The target is a sigma-54 factor interaction domain-containing protein from Escherichia coli: MVSLNIPPLRQRREDIPELFYWFASQAAQKYNRPLPDISPMLLAWLQSQSWPGNVRELKHNAERFVLGLLTHHQPVPMTQQEESGLTACIDAFEKKLIEDMLRQTEGQVSLTARLLQLPRKTLYDKLNKHQIQPQVYRPESSS

The starting binder is a nanobody: QVQLQESGGGLVQAGGSLRLSCAASGNISSRNAMGWYRQAPGKEREFVAAILRRGSAVYADSVKGRFTISRDNAKNTVYLQMNSLKPEDTAVYYCASSNPKYWGQGTQVTVSS

In silico complex, binder last:
Amino acid sequence: MVSLNIPPLRQRREDIPELFYWFASQAAQKYNRPLPDISPMLLAWLQSQSWPGNVRELKHNAERFVLGLLTHHQPVPMTQQEESGLTACIDAFEKKLIEDMLRQTEGQVSLTARLLQLPRKTLYDKLNKHQIQPQVYRPESSS
Amino acid sequence: QVQLQESGGGLVQAGGSLRLSCAASGNISSRNAMGWYRQAPGKEREFVAAILRRGSAVYADSVKGRFTISRDNAKNTVYLQMNSLKPEDTAVYYCASSNPKYWGQGTQVTVSS
Repeated sequence: MVSLNIPPLRQRREDIPELFYWFASQAAQKYNRPLPDISPMLLAWLQSQSWPGNVRELKHNAERFVLGLLTHHQPVPMTQQEESGLTACIDAFEKKLIEDMLRQTEGQVSLTARLLQLPRKTLYDKLNKHQIQPQVYRPESSS
Repeated sequence: QVQLQESGGGLVQAGGSLRLSCAASGNISSRNAMGWYRQAPGKEREFVAAILRRGSAVYADSVKGRFTISRDNAKNTVYLQMNSLKPEDTAVYYCASSNPKYWGQGTQVTVSS
């Protein structure tokens, strides 16, 4: 039976951006951190989720966002590109995700593979596919 | 300078009811999400309820079905109707706004067994 009181977040998706901002603003103050920019792509991702943990889950995501702990949930980047097909869109997202992780790990392929939860060989295959050179992301002194 | 002022706190027996009011300066309530937080002694401030600009309400699981948040834009005031109160609801209750972010001074609610 559907309650007449408060529907779950998946049935009130238009409220999610304002509610996320509400919790993120509170978390920024609580942890004494600046509120990061909330991209349209992040908002679209938030609105697309099922939210089985409802408001509690949304609040936790906002706190993790402020603390910089959302690196593994990044959605498909839909705001930067109109892609000509599904395969091209997936490839562009895959390339960007790998590049961003290499930037964070300063070119450490083994750590990158672990963080992406990929076998090391699989990551190397993807680096070759996308023509990504991990040494570009390493500090100058490591050449 | 006080931008949000809570009132309506007090001492009440378990099972009783209280209605908190938050008077906002200017048009703060009508242009913002507004909400309530509470802080019991020795505990972190916790979310209780919020009312969004669209009028939709959101509640913490611990108060859902017992508390009702509402807003009267003509009076620039937000209310928290608290029913079926329990001793664990004892706390200082704070009104909050989202943009600009303001906090009230707090009002004490004490629920005796």

The site is mostly helical. On the target, acidic Glu14, Asp15 and Glu18 lead into Leu19, Trp22 and Phe23, followed by polar Ser25, Gln26 and Gln29. Numbering runs sequentially along each chain, without an antibody scheme. Every structure and binding effect here is computed, not measured. Each variant is built on the best design so far, the incumbent.

## Leu52Arg

Suppose someone swapped in Leu52Arg. Would that be an upgrade for binding? No, it is a large predicted downgrade, with no reliable pose. In CDR2, Leu52 rests against the target's Asp15 and Glu18. Those acids might seem to invite arginine, but its long side chain probably fits poorly here.

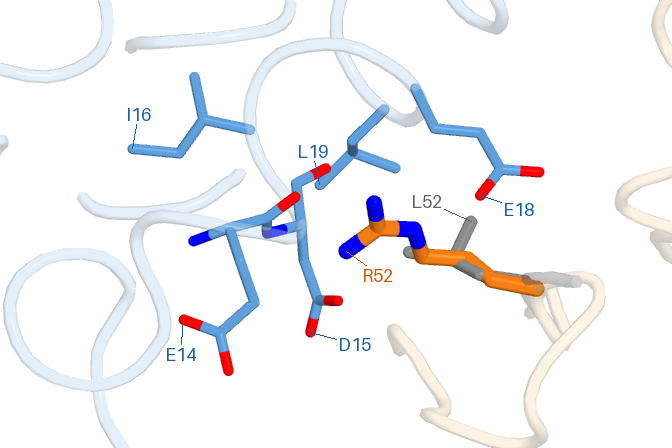
Leu52Arg near the target's Asp15 and Glu18, with the old side chain gray, the new one orange and target residues blue. In every panel, a dashed line is a polar contact in that particular model; the text goes by what most predictions agree on, which may be fewer bonds.

## Ala33Arg/Ala96His

Does Ala33Arg/Ala96His compromise recognition of the target? Yes, severely: the prediction finds no dependable complex. Ala33 in CDR1 and Ala96 in CDR3 both touch the target's Trp22, and Ala33 also meets Glu18. Crowding is plausible, though neither mutation can be blamed individually.

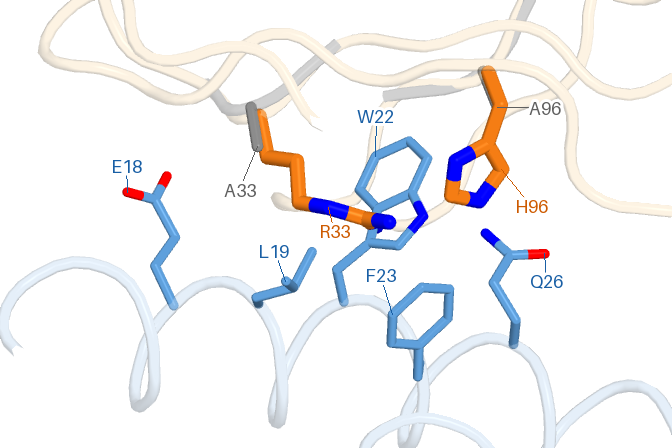
Ala33Arg/Ala96His beside the target's Glu18 and Trp22.

## Ala33Pro/Gly35Lys

Does Ala33Pro/Gly35Lys improve binding, or is it a liability? It's a major predicted liability, leaving the docking uncertain. The binder's Ala33 lies against the target's Trp22, which Gly35 only grazes. Proline could distort CDR1, or lysine could force a charge against the ring.

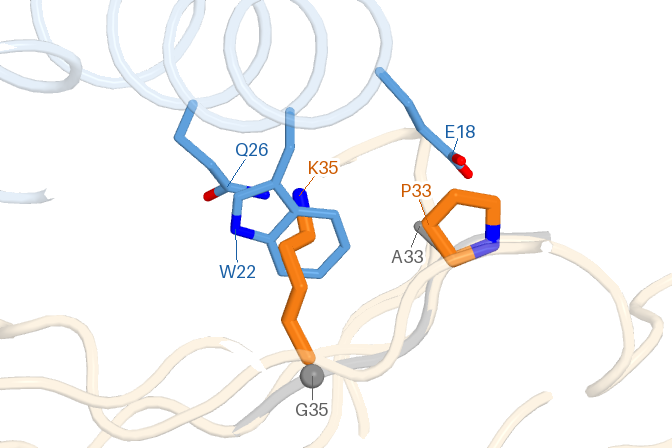
Ala33Pro/Gly35Lys with the target's Glu18, Trp22 and Gln26.

## Ala57Pro

Would Ala57Pro be an upgrade for binding? Yes, a predicted upgrade, and it becomes the incumbent. This CDR2 position keeps its backbone hydrogen bond to the target's Arg12, while the binder's Arg54 loses a salt bridge to Asp15. The contacts don't explain the gain; proline may steady the backbone in a useful shape.

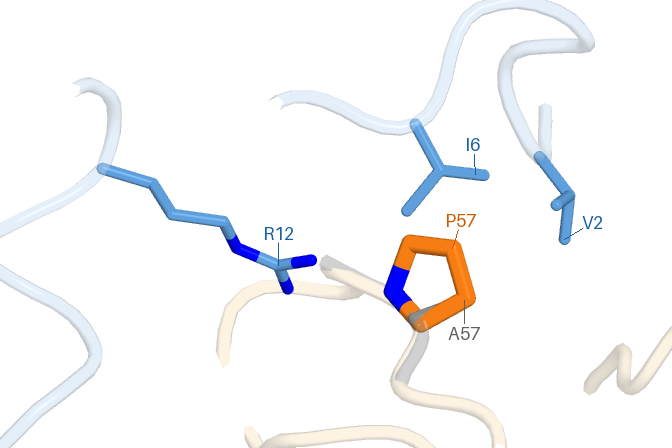
Ala57Pro near the target's Ile6 and Arg12.

## Arg53Asp

Does Arg53Asp compromise recognition? Yes, predicted recognition suffers. In CDR2, Arg53 lies along the target's Glu18 and forms a salt bridge with it. Aspartate retains only the backbone hydrogen bond and probably repels the acid. The binder's Arg54 regains its bridge to Asp15, but the incumbent stands.

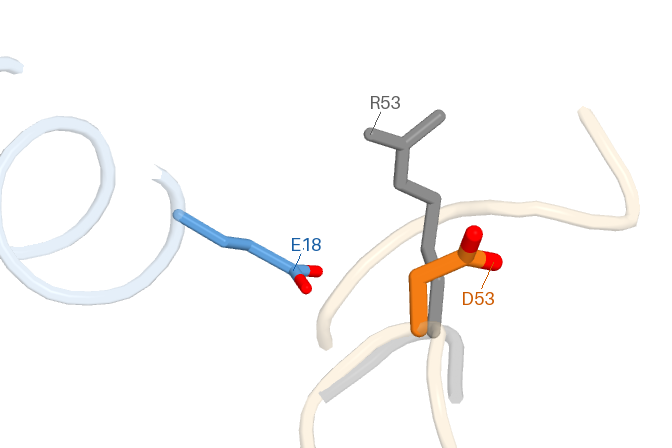
Arg53Asp beside the target's Glu18.

## Ala50Pro/Leu52Arg

Is Ala50Pro/Leu52Arg a help or a liability? It's a serious liability in the model, which cannot place the binder with confidence. Ala50 in CDR2 normally contacts the target's Trp22, and Leu52 meets Asp15 and Glu18. Arg52 was already damaging alone, so proline's own effect is unknown.

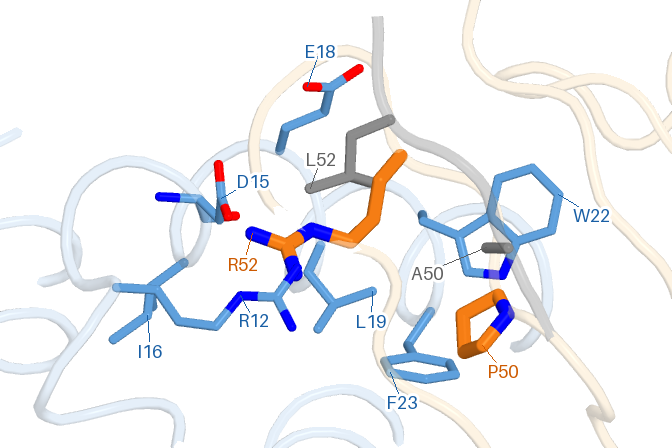
Ala50Pro/Leu52Arg with the target's Asp15, Glu18 and Trp22.

## Val58Asp

Suppose Val58Asp went in. Would binding benefit? No, it is predicted to fall sharply, with no trustworthy pose. Val58 in CDR2 nestles against the target's Leu19 and Val55. Aspartate would have to shed water to enter this oily patch, a likely reason for the loss.

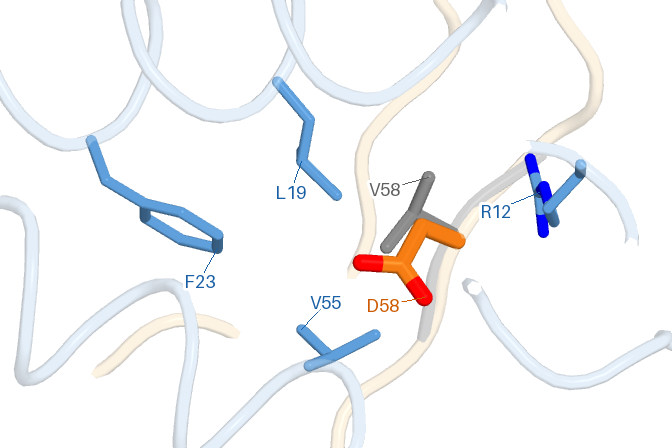
Val58Asp near the target's Leu19 and Val55.

## Ala50Gly/Leu52Val

Does Ala50Gly/Leu52Val compromise recognition? Yes, predicted recognition drops steeply and the binding mode becomes unclear. Both mutations trim the binder, one facing the target's Trp22 and the other Asp15 and Glu18. They may leave gaps, though their effects cannot be separated.

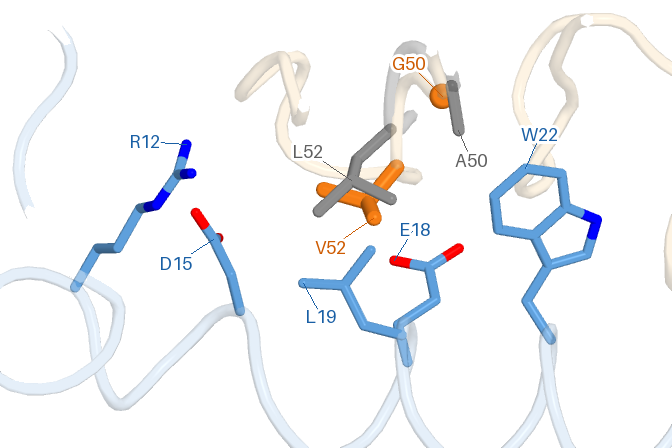
Ala50Gly/Leu52Val with the target's Asp15, Glu18 and Trp22.

## Ala96Tyr

Does Ala96Tyr improve binding, or is it a liability? Neither; it's predicted to be neutral, and alanine stays. Tyrosine keeps the contact with the target's Trp22 and reaches Gln26, while the binder's Arg54 recovers its bridge to Asp15. There appears to be room for a ring here, but no reward.

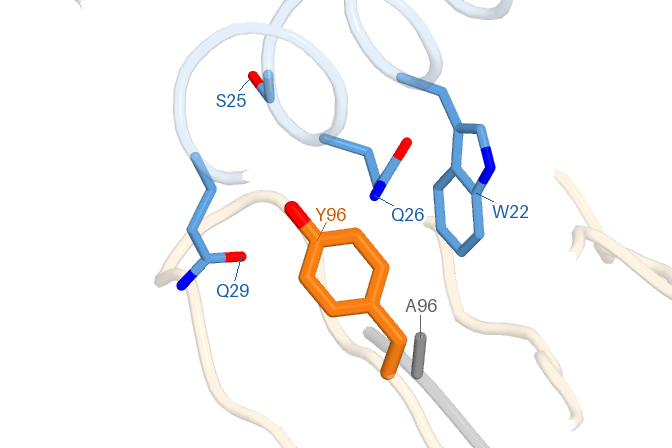
Ala96Tyr beside the target's Trp22 and Gln26.

## Gly35Asp

Would Gly35Asp be an upgrade? No, it is a steep predicted downgrade, without a credible complex. The binder's Gly35 only skims the target's Trp22, yet changing it alone is enough. As with the earlier variant containing Lys35, this suggests little tolerance for a charged side chain beside the ring.

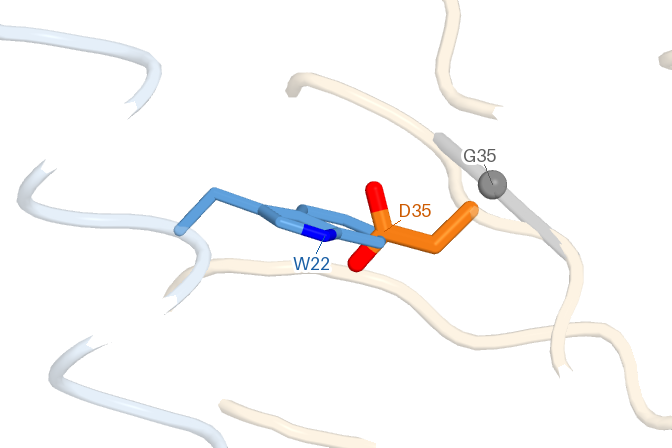
Gly35Asp next to the target's Trp22.

## Ala50Trp/Lys101Ile

Does Ala50Trp/Lys101Ile compromise recognition? Yes, heavily, in a prediction that settles on no clear pose. In the incumbent, Ala50 touches the target's Trp22, and Lys101 in CDR3 leans on Gln26. A second tryptophan may be too bulky, but replacing the lysine could also contribute.

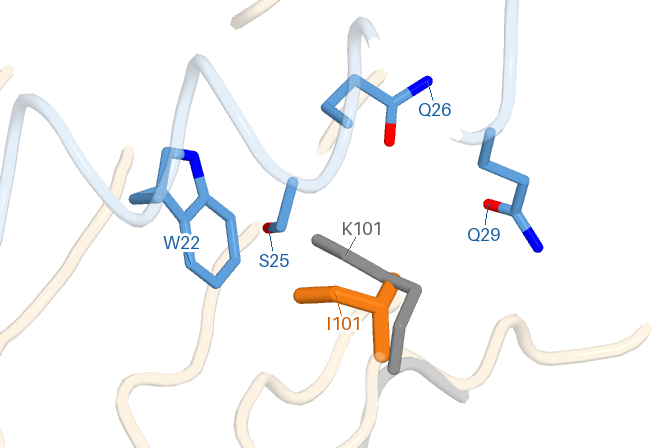
The Lys101Ile mutation near the target's Gln26 and Gln29.

## Pro100His

Does Pro100His help binding or hinder it? It improves predicted binding and is carried forward. Pro100 in CDR3 has no lasting target contact. Histidine presses against the target's Trp22, Ser25 and Gln26, hydrogen-bonds to Ser25, and bonds to Gln29 through its backbone.

The binder's Ser98 also gains a backbone hydrogen bond to Ser25, although its Trp103 stops resting on Gln26. A polar ring seems well suited to this boundary between aromatic and polar surface.

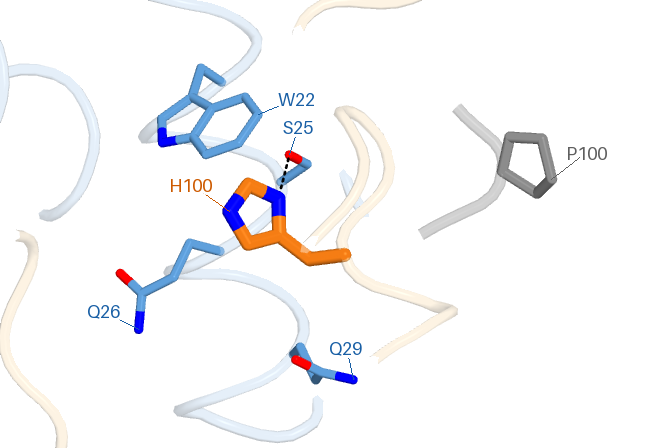
Pro100His with the target's Trp22, Ser25, Gln26 and Gln29.

## Asn99Phe

Suppose someone swapped in Asn99Phe. Would that be an upgrade? No, the model marks it down. Asn99 in CDR3 brushes the target's Tyr21 and Ser25, whereas phenylalanine finds no stable contact. The binder's Phe47 and His100 both lose Trp22, and Ser98 loses its bond to Ser25, suggesting that the loop shifts.

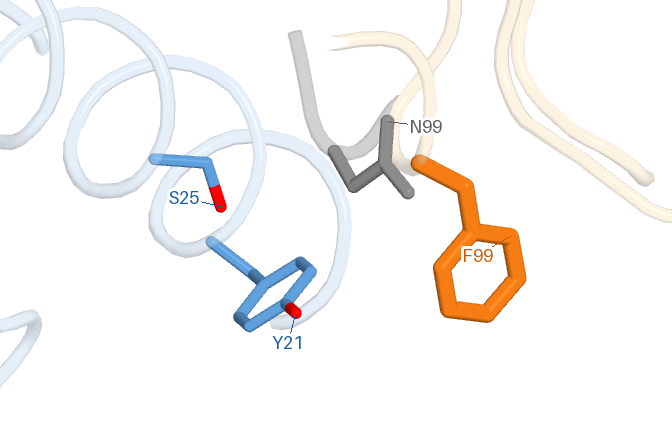
Asn99Phe near the target's Tyr21 and Ser25.

## Ala50Val/Ser98Asp

Does Ala50Val/Ser98Asp compromise recognition? No, predicted recognition improves, making this the incumbent. Val50 keeps alanine's contact with the target's Trp22, while Asp98 gives up serine's contacts with Trp22 and Ser25.

Nearby, the binder's Ala96 now meets Trp22, Asn99 rests on Tyr21, and His100 adds a hydrogen bond to the backbone of Gln26. Phe47 loses Trp22, and His100 no longer packs against Ser25. Valine may fill space better, or aspartate may reshape CDR3; neither is tested alone.

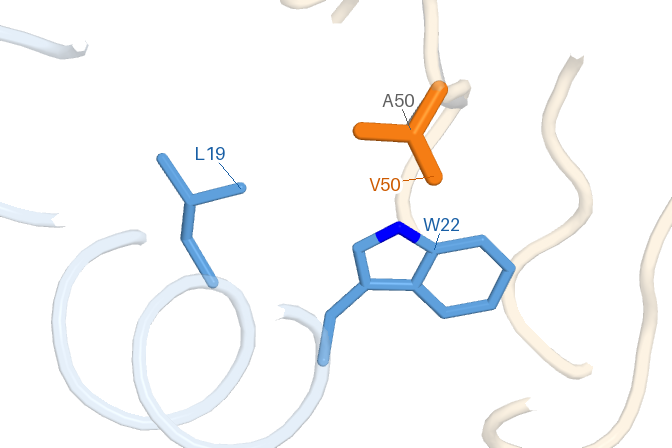
The Ala50Val mutation beside the target's Leu19 and Trp22.

## Arg53Lys

Does Arg53Lys improve binding, or is it a liability? Neither; predicted binding is about level, so arginine remains. Lysine preserves the packing and backbone hydrogen bond with the target's Glu18 but loses the salt bridge. Set beside the aspartate result, this suggests that a long, positive side chain matters more than that particular bridge.

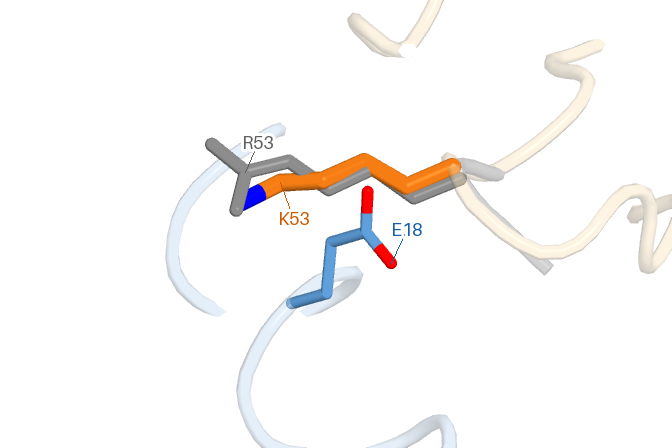
Arg53Lys beside the target's Glu18.

## Tyr59Met

Would Tyr59Met be an upgrade? No, it is more of a wash in the prediction, and tyrosine stays. Both side chains at this CDR2 position lie against the target's Ile6, so nonpolar contact may suffice without an aromatic ring.

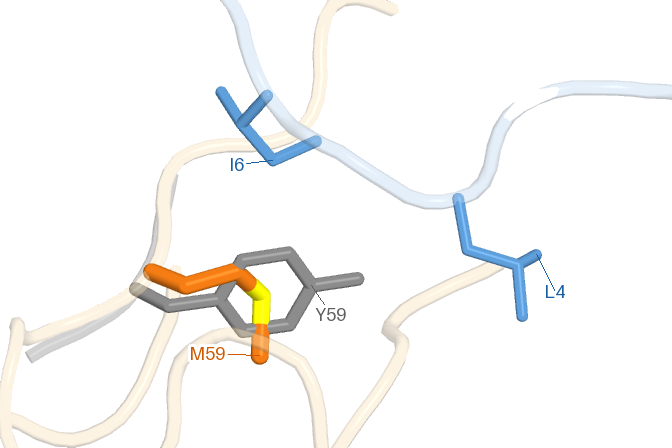
Tyr59Met near the target's Leu4 and Ile6.

## What this target wants

The best design carries Ala50Val/Ala57Pro/Ser98Asp/Pro100His. It has a confidently modelled interface and is predicted to bind far better than the start.

Its sequence is: QVQLQESGGGLVQAGGSLRLSCAASGNISSRNAMGWYRQAPGKEREFVAVILRRGSPVYADSVKGRFTISRDNAKNTVYLQMNSLKPEDTAVYYCASDNHKYWGQGTQVTVSS

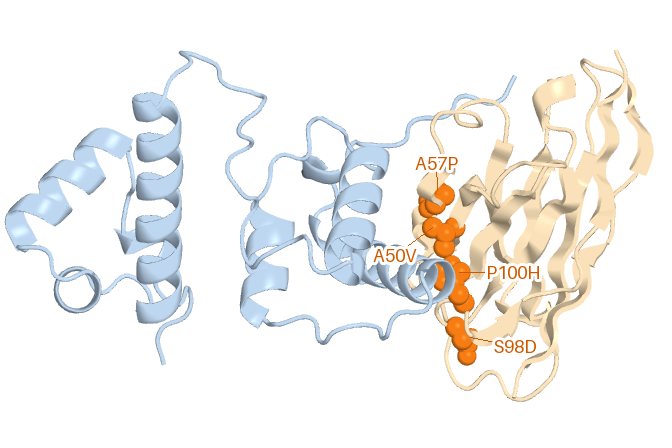
The final complex, with the target pale blue, the binder pale orange and the changed side chains as orange spheres.

The predictions favor a close fit around the target's Trp22, using the binder's small Ala33, Gly35 and Val50, with Tyr37 adding a hydrogen bond. Val50 is supported only together with Asp98. In CDR3, they favor a polar ring at 100, where histidine links Trp22 to the target's Ser25, Gln26 and Gln29.

In CDR2, they favor leucine at 52, arginine or lysine at 53 facing the target's Glu18, proline at 57, and nonpolar valine at 58 against its Leu19 and Val55. Binder positions 59 and 96 allow some variety.

They disfavor aspartate at binder positions 35, 53 and 58, arginine at 52 and phenylalanine at 99. Changes at 33, and glycine, proline or tryptophan at 50, also warrant caution, though these appear only in paired mutations.